# Side-chain replacements in a minibinder against an anti-sigma factor antagonist

The target was the anti-sigma factor antagonist of *Desulfocurvibacter africanus*.

Target sequence: MDMEDRKENGRLVIRVSGRLDSATAPRFEERLMAAISGGEKRIAVNFESLEYISSAGLRVLLKAARELKTAGGGLALCCMRDYIREVFDLSGFVSIIPVVATEGEALNKIG

Starting binder sequence: GLSKKELIRLLILANAFFEEDDDDDFVMKPMTKEEIIERLLKIFKKHGKNPEDVIEAFDKFAQ

Folding the sequences together gives this model.
């Protein structure tokens, strides 16, 4: 699992590639929590190269979404392959974390 | 009776809110209703939870 990040007009964009499972989720959580504690309030996660996600990965996203909402900001996810998106549709996570097609849309969602 | 989709939703949420993930593949593979119910019952027994606890956790999160 690899992560690359950048800033876009005061918003953090993280691109995740590979797998988000019980072996890799702690590293993703560490990055997100460090960003939030460092003052980031608006985060977009680009899943274009994400190949797999488990409940461990979903749990990290839920935690980050809650922390960002509490801080007055937000989390959005984008660019998922169809089979990854289906997990979010089936779970109902789309009702609590915006899932959109493009990074531009994600940046608009988080403000 | 809950539909298969509703049971899958409960399972994903129960794992996300209550379980240390011990089966990383369940969200990405097809399962029968019976398999989903069996996994839910294991989580509920292990943590002393029920379906209403899952709904409550989700509702608190959504606020």
């Amino acid at each position: 699992m690899d992560m690359e990040d950048r800033k876009e007009n005061g918003r953090l964009v993280i691109r995740v590639s590979g797998r988000l499972d019980s072996a890799t989720a702690p590293r993703f959580e560490e990055r997100l929590m460090a960003a939030i504690s460092g003052g980031e309030k608006r985060i977009a996660v680009n899943f274009e190269s994400l190949e797999y996600i488990s409940s461990a990965g979903l749990r990290v996203l839920l935690k980050a979404a809650r922390e960002l909402k509490t801080a007055g900001g937000g989390l959005a996810l984008c660019c998922m392959r169809d089979y990854i998106r289906e997990v979010f549709d089936l779970s109902g996570f789309v009702s609590i974390i915006p899932v959109v097609a493009t990074e531009g849309e994600a940046l608009n969602k988080i403000g | 009776g809950l539909s298969k989709k509703e049971l899958i939703r409960l399972l994903i949420l129960a794992n996300a809110f209550f379980e240390e993930d011990d089966d990383d593949d369940f969200v990405m593979k097809p399962m029968t209703k019976e398999e989903i119910i069996e996994r839910l019952l294991k989580i509920f027994k292990k943590h002393g939870k029920n379906p209403e606890d899952v709904i409550e956790a989700f509702d608190k999160f959504a606020q």

All structures and outcomes were predicted by a model rather than measured, and real binding may differ.

## The helices and the intervening loop

The first trial, Phe58Tyr, altered a residue of the binder's third helix that rested on target Ile96. Predicted affinity came out even with the starting design. The variant could not be placed reliably, leaving the added hydroxyl's role unknown.

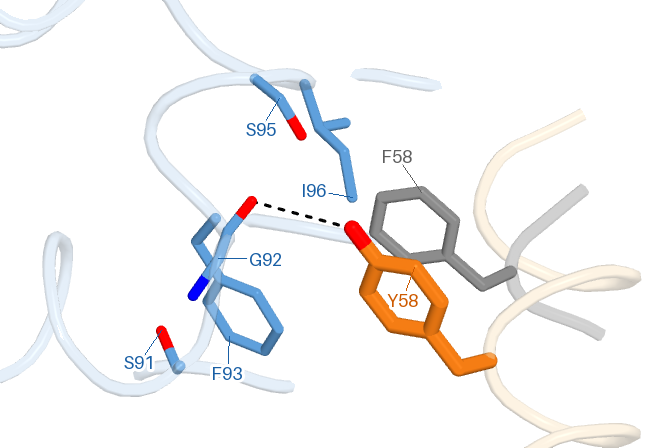
Phe58Tyr near target Ile96, with the old side chain gray, the new one orange and target residues blue. Throughout, dashed lines are the polar contacts of just the one model drawn; the description keeps to bonds found in a majority of the models.

In the first helix, Arg9Lys replaced an arginine that lay against target Ser91 and hydrogen-bonded to its backbone. Modelled binding strength persisted. Lysine touched target Leu90 and Ser91 without that bond, suggesting it was dispensable.

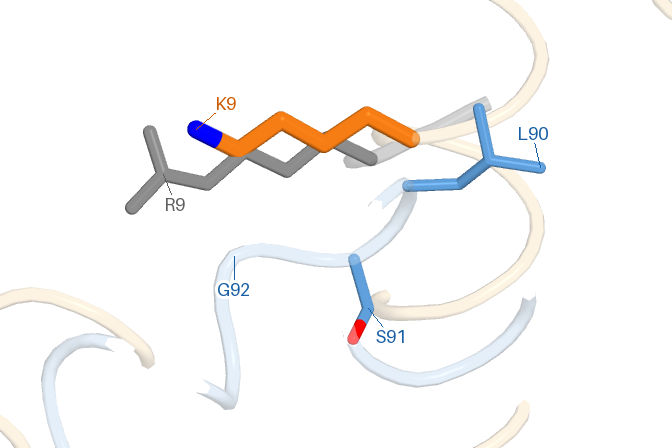
Arg9Lys beside target Leu90, Ser91 and Gly92.

Arg9Leu+Phe61Met changed the same arginine and a third-helix ring contacting target Leu62, Ala65, Arg66 and Ile96. This binder was predicted to underperform the starting design. Its placement was uncertain, and neither replacement could be blamed alone.

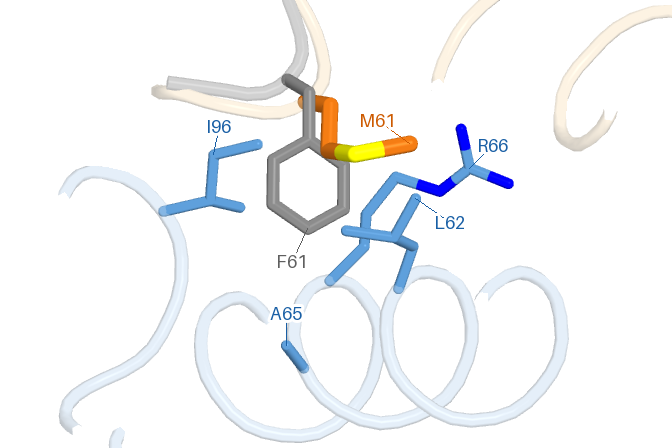
Phe61Met with target Leu62, Ala65, Arg66 and Ile96.

Arg9Met+Asp21Glu+Val27Glu altered the arginine and two binder loop residues: Asp21, which had no stable partner, and Val27, which touched target Val87. Computed affinity fell behind the starting design. No dependable structure emerged, although a charge beside nonpolar Val87 may have been costly.

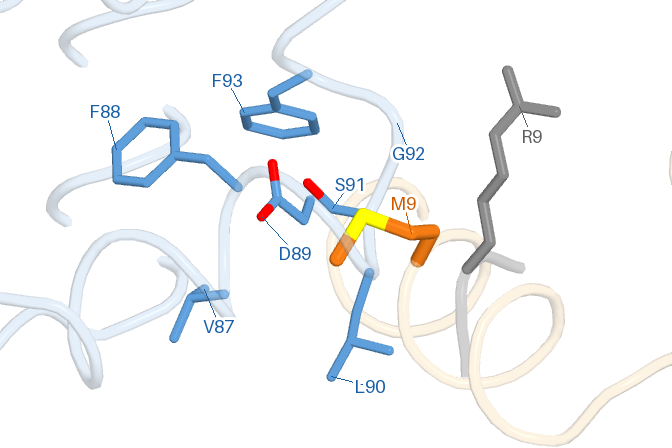
Arg9Met, overlaid on the earlier pose, near target Leu90 and Ser91.

Glu19Arg reversed the charge of a loop residue whose backbone hydrogen-bonded to target Arg59. The variant matched the starting design in predicted binding. The new arginine only grazed Arg59, so this side chain probably contributed little.

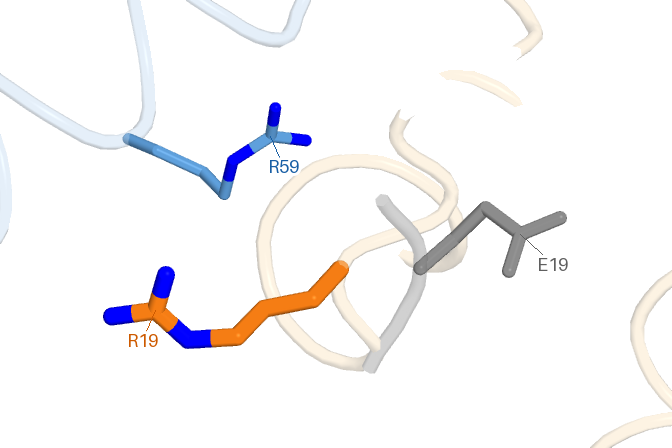
Glu19Arg beside target Arg59.

Phe61His exchanged the ring lying against target Leu62, Ala65, Arg66 and Ile96. Expected binding strength held steady, and the starting design was again retained. Histidine still met Leu62 and Ile96, which perhaps sufficed.

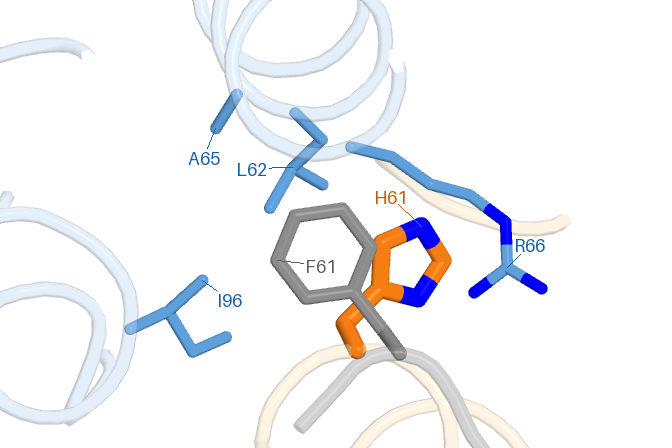
Phe61His with target Leu62, Ala65, Arg66 and Ile96.

## The surface around target Tyr52 and Leu58

Ala16Val+Phe26Met changed a first-helix alanine that skimmed target Arg59, Leu62 and Phe93, and a loop phenylalanine resting on target Ser55. Predicted affinity came out far ahead, making this the best design so far. Val16 nestled against target Ser55, Leu58 and Phe93, its backbone hydrogen-bonding to Arg59, whereas Met26 only brushed target Tyr52. Valine plausibly filled a largely hydrophobic space, although the replacements were not tested separately.

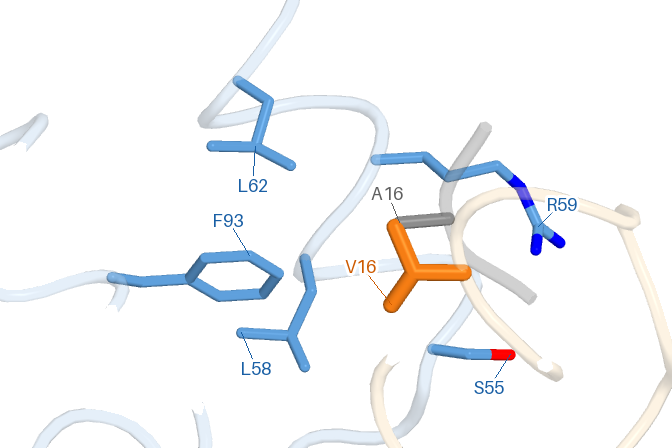
Ala16Val among target Ser55, Leu58, Arg59 and Phe93.

Asp25Ile replaced a loop residue that by then scarcely reached target Tyr52. Modelled binding strength stayed about the same, and the replacement was not kept. Isoleucine contacted target Tyr52, Ile53, Ser54 and Val87, but binder Asp22 lost its hydrogen bonds to target Ser55, possibly cancelling the benefit.

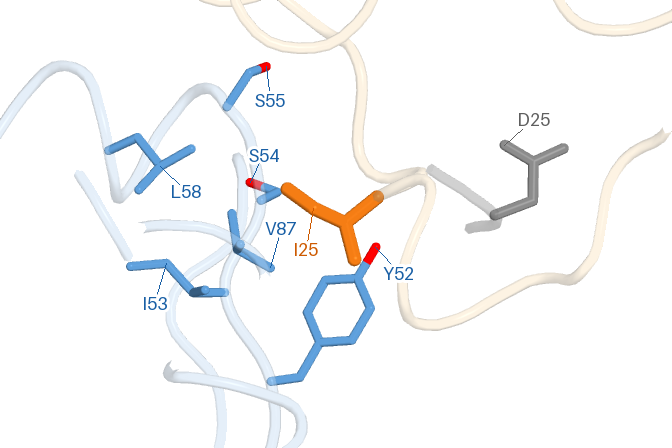
Asp25Ile near target Tyr52 and Val87, with the old binder overlaid on the new pose.

## The face bearing target Arg66 and Phe93

Asp25Ile+Ala57Gln+Phe61Asp combined that loop replacement with two in the third helix, where Ala57 lacked a stable contact and Phe61 touched target Leu62, Arg66 and Ile96. This binder was predicted to outbind the best design so far, and succeeded it. Asp61 still met Leu62 and Ile96 and formed a salt bridge with Arg66, while Gln57 and Ile25 made only glancing contacts. Charge pairing was a likely contributor, though it was not isolated.

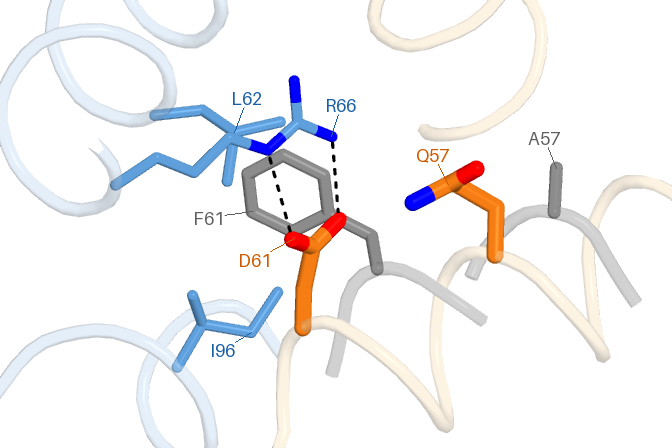
Phe61Asp and Ala57Gln near target Leu62, Arg66 and Ile96.

Leu13Ile altered a first-helix residue seated on target Ser91 and Phe93. Computed affinity came out behind the best design so far. Isoleucine hardly reached either partner, suggesting that branching nearer the backbone fitted poorly.

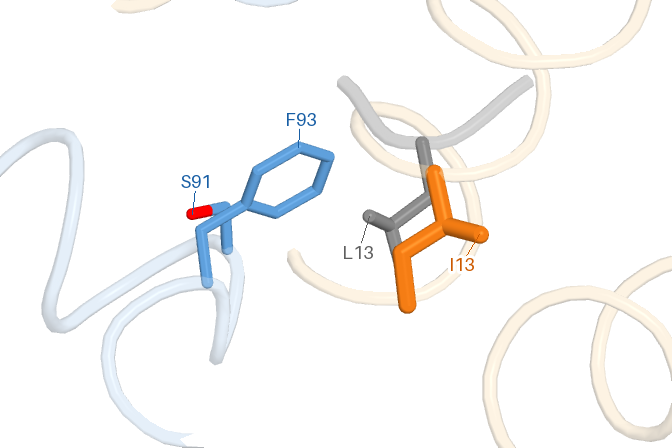
Leu13Ile beside target Ser91 and Phe93.

Phe17Trp+Glu19Asp enlarged a first-helix ring on target Leu62 and shortened the loop residue on target Arg59. Predicted binding strength shrank sharply. Asp19 gained a salt bridge to Arg59, but Trp17 found no lasting contact and binder Asp23 lost hold of target Ser22. The bulkier ring may not have fitted, though either replacement could have contributed.

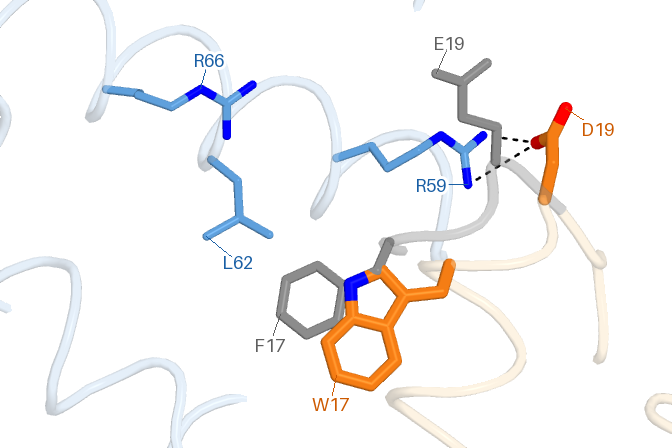
Phe17Trp+Glu19Asp near target Arg59, Leu62 and Arg66.

Met28Leu+Asp61Pro+Ala62Leu changed a loop methionine without a steady partner, the aspartate paired with target Arg66, and an alanine touching target Ser95. In the model, this binder greatly underperformed the best design so far. Binder Leu62 reached target Arg66 and Ile96, but Leu28 and Pro61 made no stable contact. Proline removed the salt bridge and may have distorted the third helix, although its share of the loss was unknown.

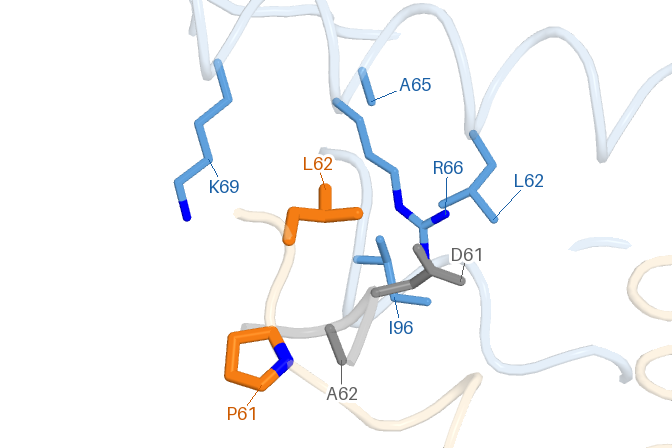
Ala62Leu and Asp61Pro near target Arg66 and Ile96, with the old binder overlaid on the new pose.

Val16Glu replaced the valine lying against target Ser55, Leu58, Arg59 and Phe93. Expected affinity came out far behind the best design so far. The complex could not be modelled with confidence, but burying a carboxylate beside Leu58 and Phe93 was probably unfavorable.

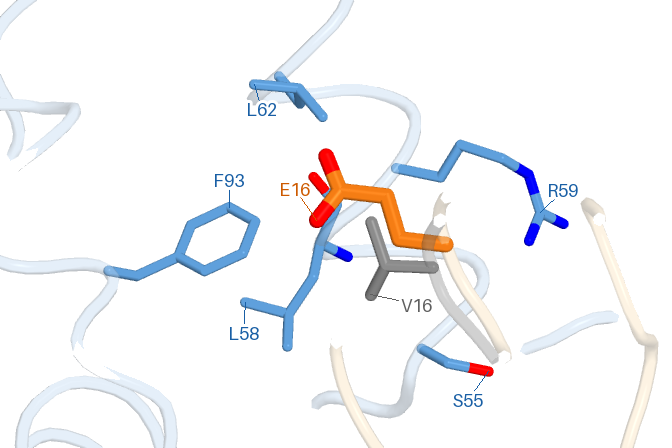
Val16Glu, overlaid on the earlier pose, near target Leu58, Arg59 and Phe93.

## The regions around target Asp21 and Leu90

Asp23Ala replaced a loop aspartate that hydrogen-bonded to target Ser22, Ser54 and, through its backbone, Tyr52, while lying against target Asp21. Predicted binding strength grew, and the replacement was carried forward. Alanine merely brushed Tyr52, while binder Ile12, Val27 and Met28 gained contacts with target Val87, Tyr52 and Leu90, respectively. Relief of repulsion between the aspartates may have outweighed the lost bonds.

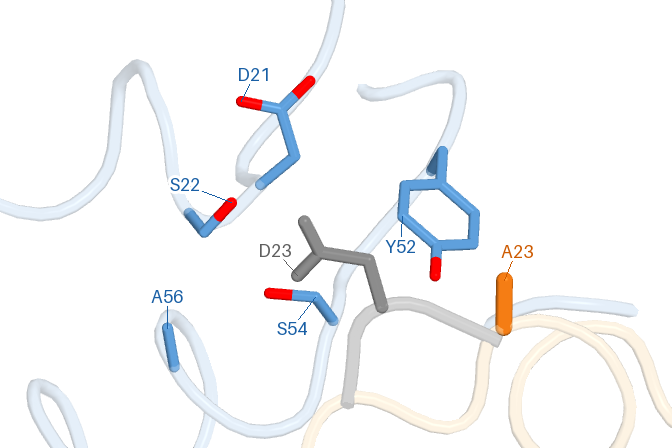
Asp23Ala near target Asp21, Ser22, Tyr52 and Ser54.

Met28Pro changed a loop residue that now leaned on target Glu86 and Leu90. The variant was predicted to bind less well than the best design so far. Proline kept neither contact, and its rigidity may have caused the accompanying rearrangement of loop contacts.

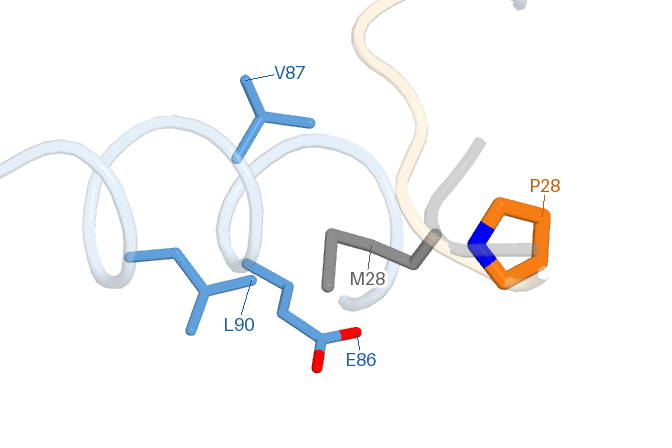
Met28Pro beside target Glu86, Val87 and Leu90.

Arg9Met, tried alone, replaced the arginine that touched target Leu90 and Ser91 and bonded to the latter's backbone. Modelled affinity came out ahead, and the replacement was kept. The binder shifted, with Met9 settling on target Ser91 and Gly92, Ile12 on target Leu90 and Phe17 on target Leu62. A flexible, uncharged chain apparently suited this site, so the earlier loss involving Arg9Met may have reflected its companion replacements or the different background.

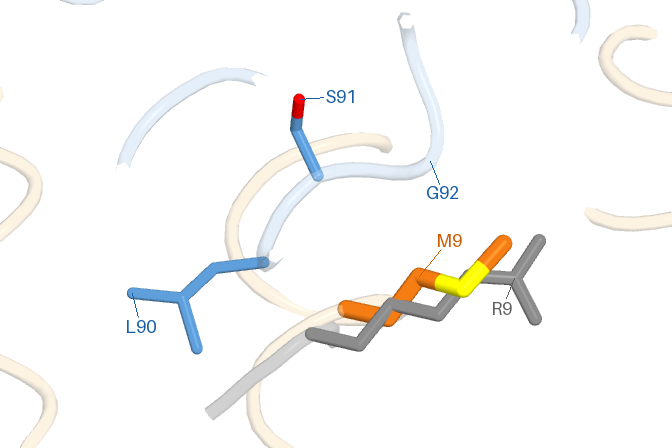
Arg9Met beside target Leu90, Ser91 and Gly92.

## The interface as a whole

The best design overall carried Arg9Met+Ala16Val+Asp23Ala+Asp25Ile+Phe26Met+Ala57Gln+Phe61Asp. It was predicted to bind far better than the starting design, through a confidently modelled interface.

Final binder sequence: GLSKKELIMLLILANVFFEEDDADIMVMKPMTKEEIIERLLKIFKKHGKNPEDVIEQFDKDAQ

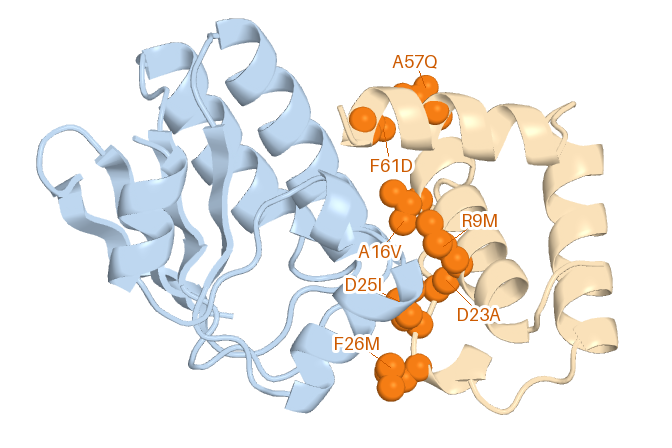
The final complex, with the target pale blue, the binder pale orange and replaced side chains as orange spheres.

The predictions favored a nonpolar first-helix face of Met9, Ile12, Leu13, Val16 and Phe17, covering target Leu58, Leu62 and Leu90 through Phe93, with nearby backbone groups bonding to target Arg59. In the third helix, they favored a design with an aromatic residue at 58 against target Ile96 and an acid at 61 facing target Arg66. The preferred loop had a small, neutral residue at 23, Asp22 hydrogen-bonding around target Ser54 and Ser55, and nonpolar residues at 25 and 26 against target Val87.

The predictions disfavored glutamate at binder position 16, isoleucine at 13, proline at 28 and aspartate at 23, beside target Asp21. Tryptophan at 17, glutamate at 27 and proline at 61 also warranted caution, although each was tried only alongside other replacements.